The target is an acetyltransferase from Hyphomicrobiales.

Target sequence, possibly a single domain of the enzyme: MPDEIRDNKAESRFEIDADGELAVAYYRREPGVMIFTHTETPYRLQGQGVASRLIRGALEAARAEGLKVVPRCSFVSAYMARHPEFNDLLA

Starting nanobody, numbered sequentially along the chain: QVQLVESGGGLVQPGGSLRLSCAASGFTISGFLMGWFRQDPGKEREFVAALSPYRDDIAYADSVKGRFTISRDNAKNTLYLQMNNPKPEDTAVYYCARSQLLRVNEEAEKYDYWGQGTQVTVSS

Structure prediction before any mutation:
């Protein structure tokens, strides 16, 4: 069953709902660029790959929107270092 | 402000065709999951079709597969539903809807903005 990832534009964050808990990736939007600023994963979801699935979905969404990415969050930066298929998004 | 305005409804004969349009304002449709639902009076809204920001992420209700096509024109900020070979059971009010979800979803409660609807009547 695919995870329900949302782009909550009012709160400037991507969200994933897993097991009734919410993991989030905050961003800022600038012309042509999405800047990832902070990631929060509830402790009950840690170690389950939830944050990685959230970041993959968020990067795919940025690509679909034609945006470049600035990973100002250490989790997103580390994720992109491990996943070079997203290097074309780096601003 | 976010607004969705459907148009193109009307009377159509079985085996004909009709194209519904949904003009969006206040947001850019290319960044959202967009869907079509339909509803008979006194019944729950029924999923028809949805299209997400991912280019190959499209879903259709089984009852319309092969007959209806969802598409969008990003330059016109407009969503479409092409209805080929309509049947009398396709008679309904058709609604355009938007969701913050990134992948297609058939549940009406996952959509946050709705148009006012356009009536499609398929004559018997």
């Amino acid at each position: 069953m695919p995870d329900e990832i949302r782009d909550n534009k009012a709160e400037s964050r991507f969200e994933i709902d897993a097991d009734g808990e919410l993991a989030v990736a905050y961003y800022r939007r600038e012309p042509g660029v999405m800047i990832f600023t902070h990631t929060e994963t509830p402790y009950r979801l840690q170690g389950q790959g939830v944050a990685s699935r959230l970041i993959r979905g968020a990067l795919e969404a940025a690509r679909a929107e034609g945006l470049k990415v600035v990973p100002r969050c250490s989790f997103v930066s580390a994720y992109m270092a491990r996943h070079p298929e997203f290097n074309d998004l780096l601003a | 402000q976010v607004q969705l305005v459907e148009s193109g409804g009307g009377l159509v004969q079985p085996g004909g065709s009709l194209r519904l349009s949904c003009a969006a304002s206040g947001f850019t449709i290319s960044g959202f999951l967009m869907g079509w639902f339909r509803q008979d009076p006194g019944k729950e809204r029924e999923f028809v079709a949805a299209l997400s920001p991912y280019r190959d992420d499209i879903a259709y209700a089984d009852s319309v597969k092969g007959r209806f096509t969802i598409s969008r024109d990003n330059a016109k900020n407009t969503l479409y539903l092409q209805m080929n070979n309509p049947k009398p059971e396709d008679t309904a009010v058709y609604y355009c809807a938007r969701s913050q979800l990134l992948r297609v979803n058939e549940e009406a409660e996952k959509y946050d903005y709705w148009g006012q609807g356009t009536q499609v009547t398929v004559s018997s």

All structures and outcomes here are computed, so they are predictions of binding rather than measurements.

The first mutant changes the nanobody's Asn105 to Thr, in CDR3, where the asparagine only grazes target Glu4. It underperforms the starting design in silico. No reliable binding pose emerges, and so faint an original contact does little to explain why. The starting design remains the template, the best design so far and the one on which the next mutant is built.

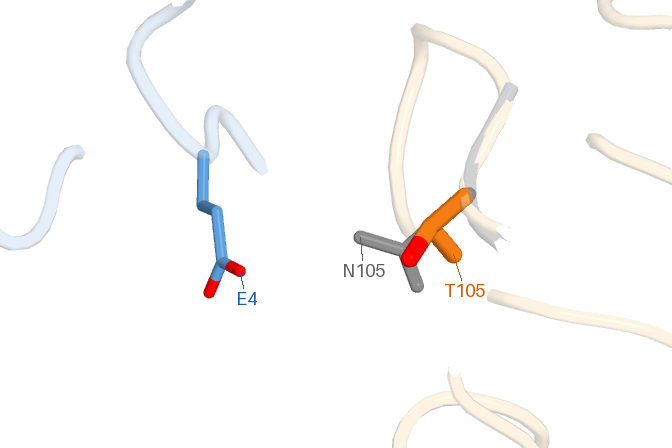
Asn105 to Thr near target Glu4, laid onto the earlier pose, with the old side chain in gray, the new one in orange and target residues in blue. Each close-up shows one of several predicted models, with close polar atoms joined by dashes; a bond that most other predictions lack is treated as absent in the text.

In CDR1, Phe32 rests against Lys9 in a target loop, and the mutation is Phe32 to Glu. This mutant outperforms the template in silico and takes its place. Glu32 forms a salt bridge with Lys9, while the nanobody's Leu102 gains packing against target Asp7. A ring can lie along a lysine's carbon chain, but a carboxylate can pair with its charged tip, which probably accounts for the gain.

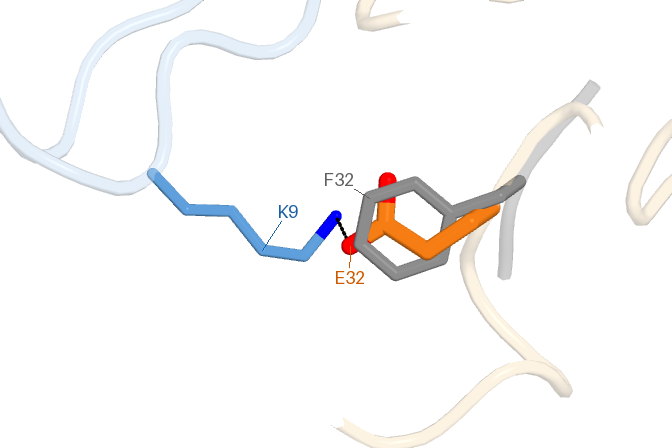
Phe32 to Glu, with target Lys9.

Next, Tyr54 to Ser is paired with Leu101 to Arg. Tyr54, in CDR2, lies on a target helix, hydrogen bonding to the backbone of Gly57 and Ala61 and packing against Glu60, Ala61 and Ala64. Leu101, in CDR3, leans on target Glu4 and Arg6. The pair underperforms by a wide margin, gives no dependable pose and is dropped. Serine is too short to cover the helix as tyrosine does, and the new arginine may be repelled by Arg6; either could be responsible.

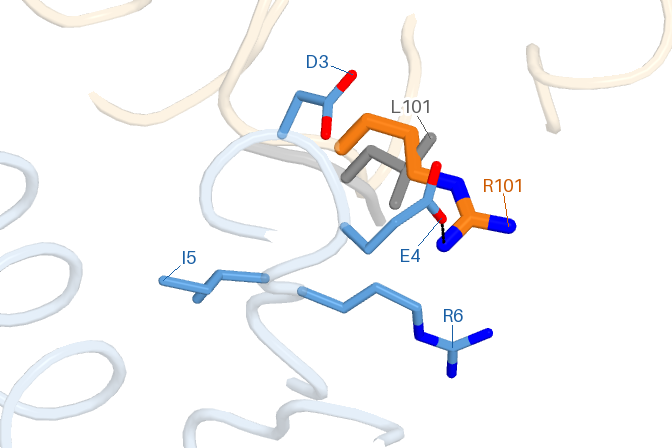
Leu101 to Arg, with target Asp3, Glu4, Ile5 and Arg6.

Another mutant combines Glu32 to Lys with Asn105 to Arg. In the template, Glu32 holds the salt bridge to target Lys9 and Asn105 now hydrogen bonds to target Glu4. The result falls far below the template in silico, and the complex cannot be placed with confidence. Lys32 would turn an attraction to Lys9 into a repulsion, a plausible cause, though the change at 105 may also contribute.

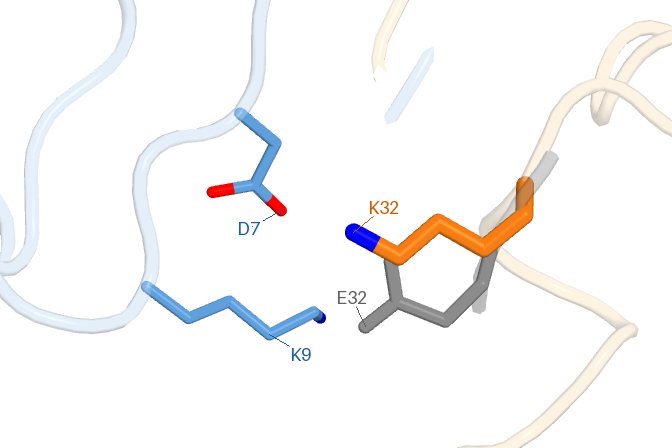
Glu32 to Lys, with target Asp7 and Lys9.

Leu102 to Ile alters a CDR3 residue that pairs its backbone with that of Ile5 in a target strand and packs against Ile5, Asp7, Phe14 and Ala61. The mutant performs on a par with the template, which is kept. Ile102 preserves the backbone bond and most of the packing, trading Ala61 for Arg6 and Gly57, while the nanobody's Tyr54 slips off target Ala64. This largely hydrophobic patch seems to accept either isomer.

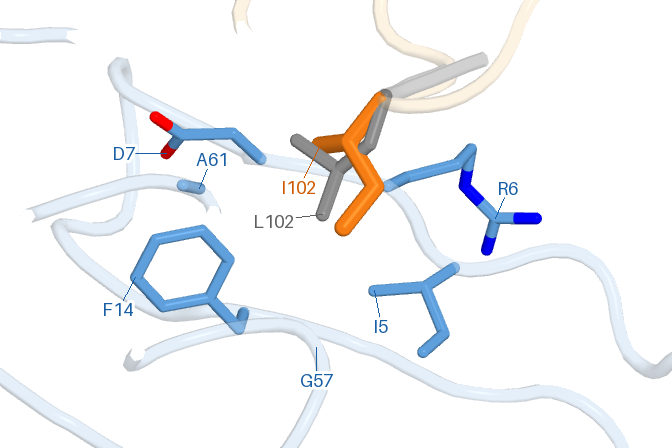
Leu102 to Ile, with target Ile5, Arg6, Asp7, Phe14, Gly57 and Ala61.

Tyr54 to Lys, Gln100 to Met and Leu102 to Ala are then made together. Tyr54 covers the target helix and Leu102 fills the patch by Ile5 and Phe14. Gln100, in CDR3, packs on target Arg6 and bonds backbone to backbone with Asp7. In silico this mutant underperforms severely, with no trustworthy pose, and is discarded. Alanine would leave much of the patch empty and lysine lacks a flat ring, but the effects of the three mutations cannot be separated.

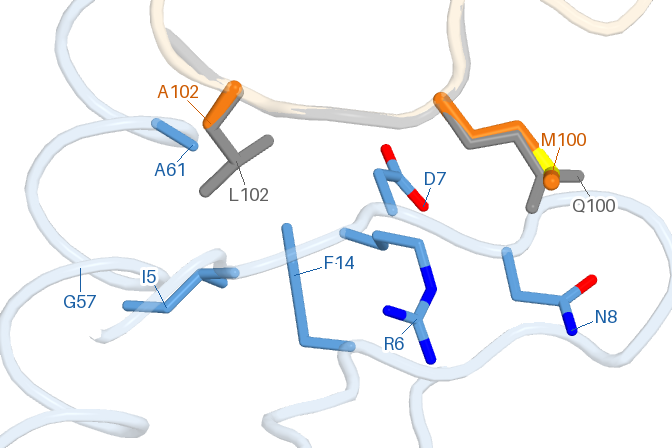
Gln100 to Met and Leu102 to Ala, laid onto the earlier pose, with target Ile5, Arg6, Asp7, Phe14 and Ala61.

Tyr54 to Leu and Leu102 to Phe revisit the nanobody's contacts with the helix and the Ile5 patch, keeping both side chains hydrophobic. The template far outperforms this mutant, for which no convincing pose is found. Shape may matter as much as hydrophobicity: leucine cannot make the tyrosine's hydroxyl bonds, and phenylalanine may be too bulky between strand and helix.

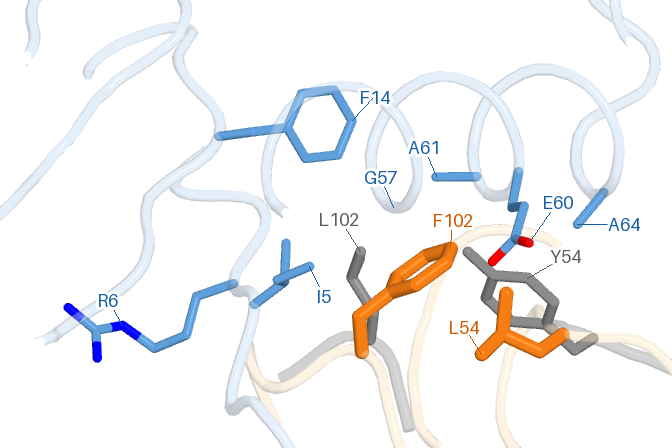
Leu102 to Phe and Tyr54 to Leu, with target Ile5, Phe14, Gly57, Glu60, Ala61 and Ala64.

The following mutant carries Tyr54 to Arg, Gln100 to Phe and Arg103 to Tyr. Besides the helix contact of Tyr54 and the strand contact of Gln100, this affects a salt bridge from Arg103, in CDR3, to target Glu60. It underperforms heavily and is set aside. The pose is too uncertain to read, and with helix and strand contacts altered at once, no single mutation can be blamed.

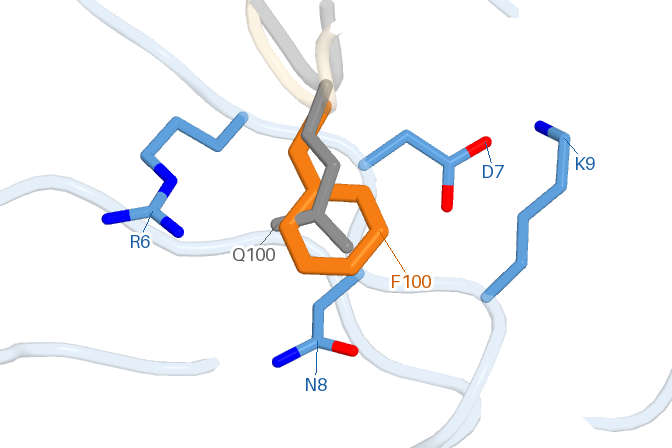
Gln100 to Phe, with target Arg6, Asp7, Asn8 and Lys9.

Gly31 to Arg is tried with Tyr54 to Arg. Gly31, in CDR1, hydrogen bonds through its backbone to target Lys9, and Tyr54 still lies on the helix. The mutant does far worse than the template in silico and yields no reliable pose. Arg31 would bring a positive charge near Lys9. Loss of Tyr54 is also a suspect, since every mutant lacking it so far has fallen sharply, though always with other mutations present.

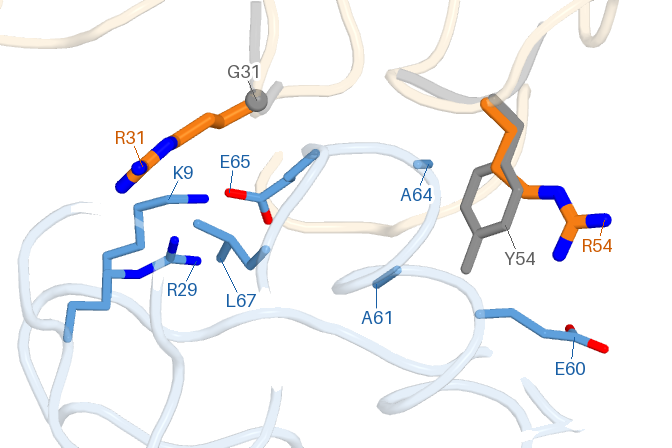
Tyr54 to Arg and Gly31 to Arg, laid onto the earlier pose, with target Lys9, Glu60, Ala61, Ala64 and Glu65.

Within CDR3, Gln100 to Asn, Leu102 to Ile and Arg103 to Tyr change the residues that meet target Arg6 and Asp7, the Ile5 patch, and Glu60, respectively. Together they outperform the template, and all three are carried forward. Asn100 keeps the glutamine's contacts and adds a hydrogen bond to Arg6. Ile102 retains the backbone pairing and packs on Ile5 and Gly57, and Tyr103 replaces the salt bridge to Glu60 with a hydrogen bond. The nanobody's Asn105 loses its bond to target Glu4. Since Ile102 alone was neutral, the gain probably involves the shorter amide at 100, the tyrosine at 103, or the way the changes fit together.

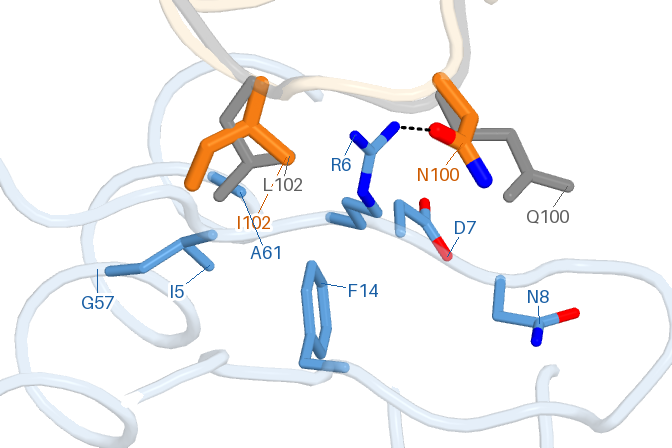
Leu102 to Ile and Gln100 to Asn, with target Ile5, Arg6, Asp7, Phe14 and Gly57.

On this template, Gly31 only brushes target Lys9, and Tyr103 bonds to target Glu60. Mutating Gly31 to Ala and Tyr103 to Phe gives a design that underperforms in silico and is not kept. Ala31 makes a backbone hydrogen bond to Lys9, but Phe103 hardly reaches Glu60. The missing hydroxyl is a likely cost, although the alanine's effect is not isolated.

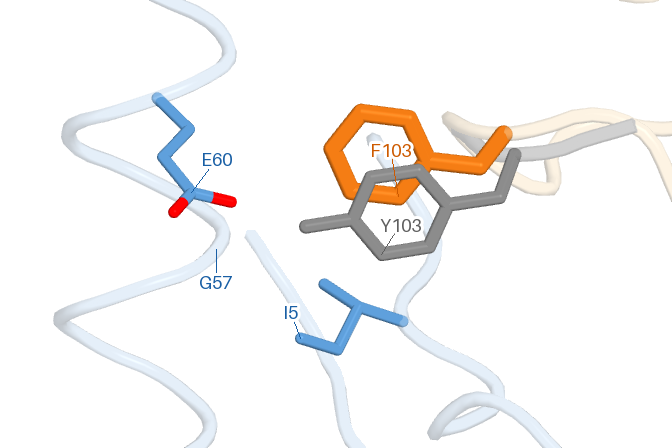
Tyr103 to Phe, with target Ile5, Gly57 and Glu60.

Lys110 to Arg changes a CDR3 residue that both packs against target Glu4 and forms a salt bridge with it. The template outperforms this mutant and stays. Arg110 makes the same kinds of contact as the lysine, so the contacts do not explain the loss.

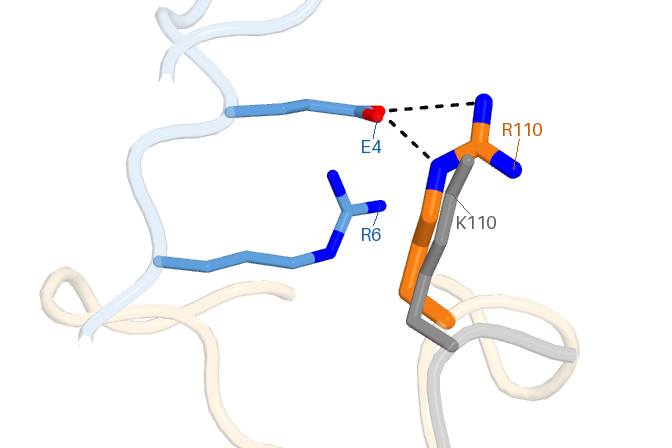
Lys110 to Arg, with target Glu4 and Arg6.

Lys110 to Arg, at the Glu4 salt bridge, is next joined by Asp57 to Arg and Asn100 to Ser. The nanobody's Asp57, in CDR2, has no lasting contact with the target, while Asn100 packs against and bonds to target Arg6. This mutant underperforms by a large margin and is rejected. Arg57 finds no partner, and Ser100 keeps the hydrogen bonds but loses the packing. Arg110 still pairs with Glu4 but sits close to the like-charged Arg6. Thinner packing and repulsion may outweigh a salt bridge that appears between the nanobody's Arg55 and target Glu60.

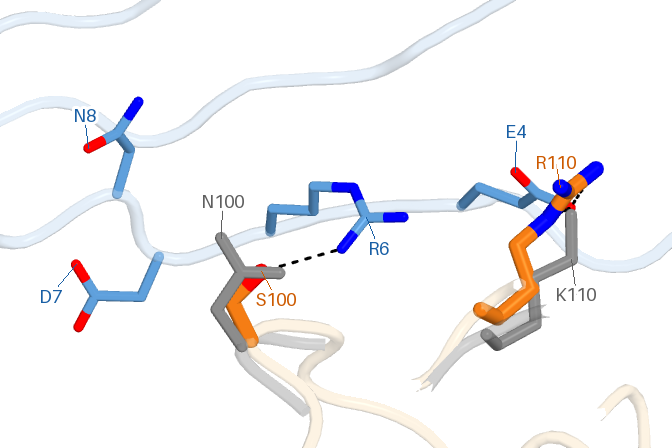
Asn100 to Ser and Lys110 to Arg, with target Glu4, Arg6 and Asp7.

Gly31 to Leu, Tyr54 to Phe and Tyr103 to Val make three positions more hydrophobic. In the template, Gly31 skims target Lys9, Tyr54 rests on Ala61 and Ala64, and Tyr103 bonds to Glu60. The combination greatly underperforms in silico and goes no further. Leu31 makes a backbone bond to Lys9 and packs on Lys9 and Glu65, and Phe54 still covers the helix, but Val103 loses steady contact. Added packing does not guarantee a gain, and as with Phe103, the lost bond to Glu60 may be part of the cost.

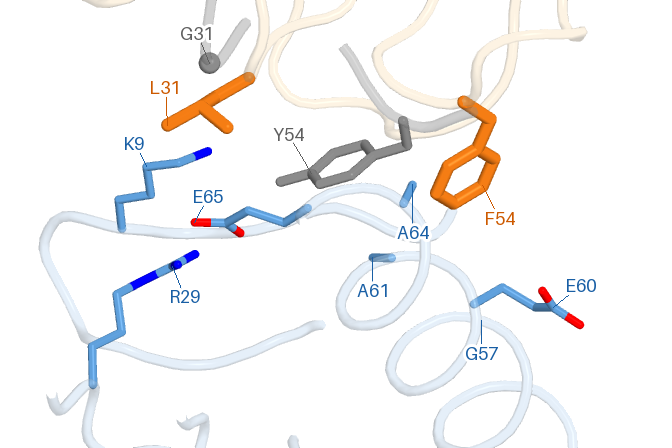
Tyr54 to Phe and Gly31 to Leu, with target Lys9, Glu60, Ala61, Ala64 and Glu65.

Arg55 to Gly, at a CDR2 position with no stable target contact, is combined with Lys110 to Arg at the Glu4 salt bridge. This mutant outperforms the template by a wide margin and replaces it. Gly55 makes no steady contact either, and Arg110 keeps the lysine's interactions. The visible change is at the neighboring Tyr54, which leaves target Ala61 and gains a hydrogen bond to Glu65. Because Arg110 alone underperformed on the same template, Gly55 is the likely source of the gain, by itself or in concert with Arg110. Glycine's flexibility may let the loop reposition the tyrosine.

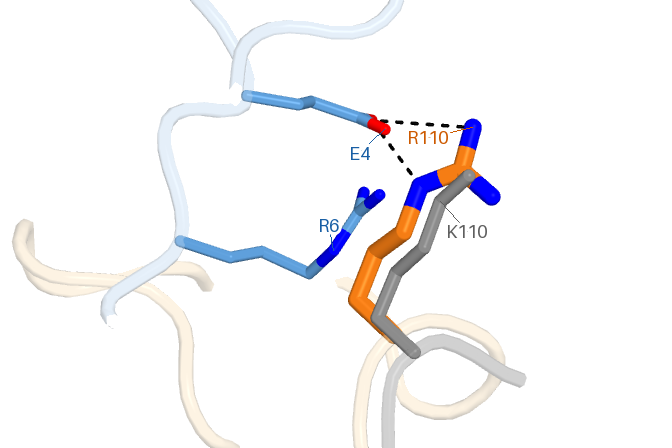
Lys110 to Arg, with target Glu4 and Arg6.

Ile29 to Val in CDR1 and Asp56 to Gly in CDR2 come next. Ile29 has no consistent target contact, and Asp56 just grazes target Ala64. The mutant roughly matches the template in silico, and neither mutation is adopted. Neither new residue engages the target, which fits the small part their predecessors played.

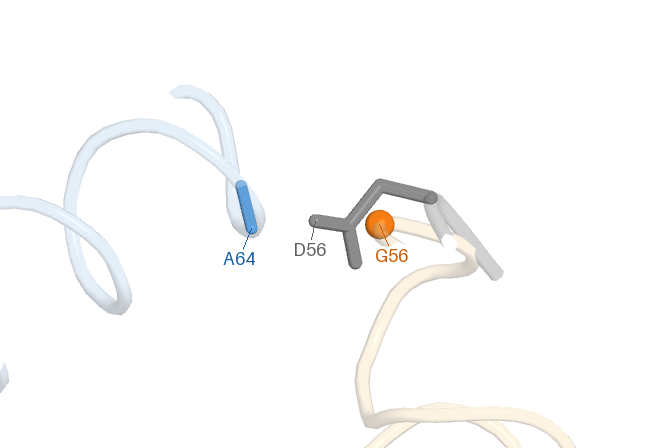
Asp56 to Gly, with target Ala64.

Ser30 to Arg in CDR1 and Glu107 to Arg in CDR3 also replace residues without steady target contacts. The pair outperforms the template and becomes the new one. Arg30 hydrogen bonds to the backbone of target Glu65, and Arg107 lightly touches Glu4. The long side chain at 30 extends the interface, and reversing the charge at 107 may suit the nearby acid, but their shares of the gain are unknown.

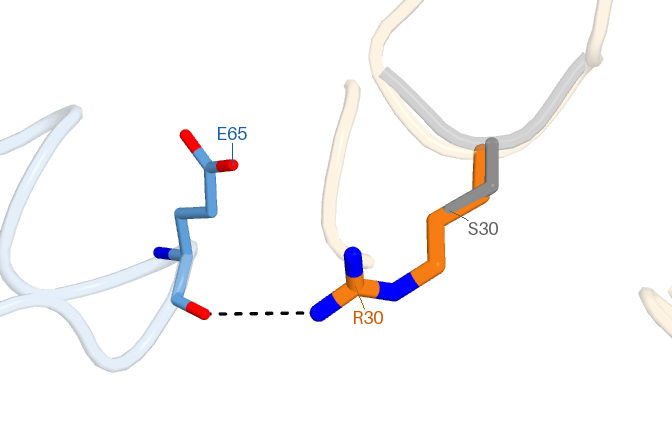
Ser30 to Arg, with target Glu65.

Arg110 to Leu removes the charge from a residue that packs against target Glu4 and forms a salt bridge with it. In silico the mutant comes out about level with the template, which is retained. Leu110 keeps the packing, and the nanobody's Arg107 takes over the salt bridge. That handover probably explains why the change costs so little.

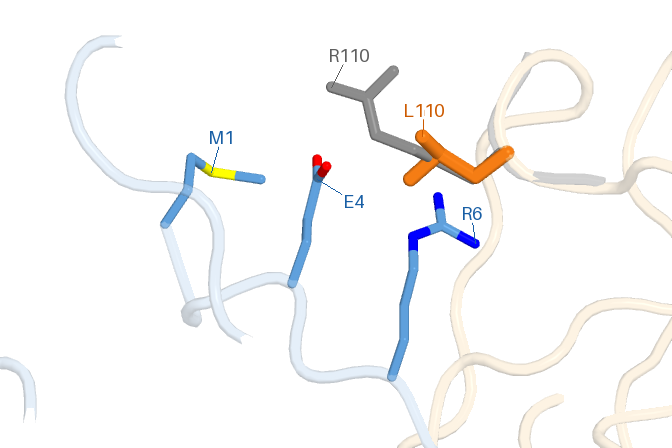
Arg110 to Leu, with target Met1, Glu4 and Arg6.

The best design overall carries Ser30 to Arg, Phe32 to Glu, Arg55 to Gly, Gln100 to Asn, Leu102 to Ile, Arg103 to Tyr, Glu107 to Arg and Lys110 to Arg. It far outperforms the starting nanobody in silico, and its interface is predicted with confidence.

Final sequence: QVQLVESGGGLVQPGGSLRLSCAASGFTIRGELMGWFRQDPGKEREFVAALSPYGDDIAYADSVKGRFTISRDNAKNTLYLQMNNPKPEDTAVYYCARSNLIYVNERAERYDYWGQGTQVTVSS

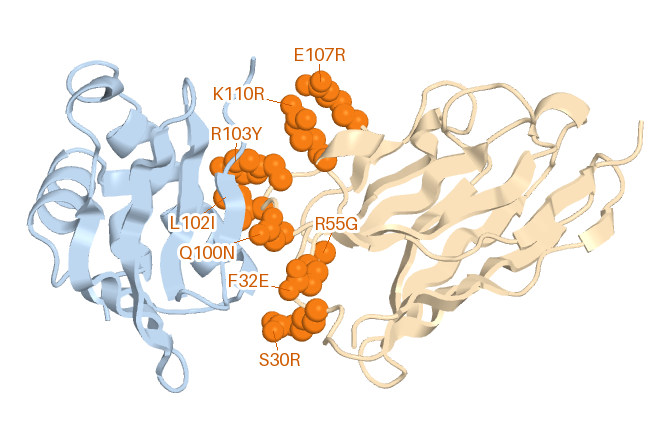
The final complex, with the target in pale blue, the nanobody in pale orange and the side chains that differ from the start as orange spheres.

Against this target, the predictions favor a CDR3 that pairs its backbone with the strand at Ile5 and Asp7. Along that stretch, they favor asparagine at nanobody position 100 to meet target Arg6, leucine at 101 against Glu4 and Arg6, and leucine or isoleucine at 102 for the patch around Ile5 and Phe14. Target Lys9 is best met by an acid at 32, and Glu4 by a positive partner, which either 110 or 107 can supply. On the target helix, the favored arrangement has Tyr103 bonding to Glu60, Tyr54 lying on Ala64 and bonding to Glu65, a flexible glycine at 55, and Arg30 reaching the Glu65 backbone.

The predictions disfavor replacing Tyr54, putting a purely hydrophobic residue at 103, making 102 much smaller or larger, and placing positive charge against target Lys9 or Arg6. These cautions come from mutants with several changes, so each is less certain than the predicted benefit of Glu32, which was tested alone.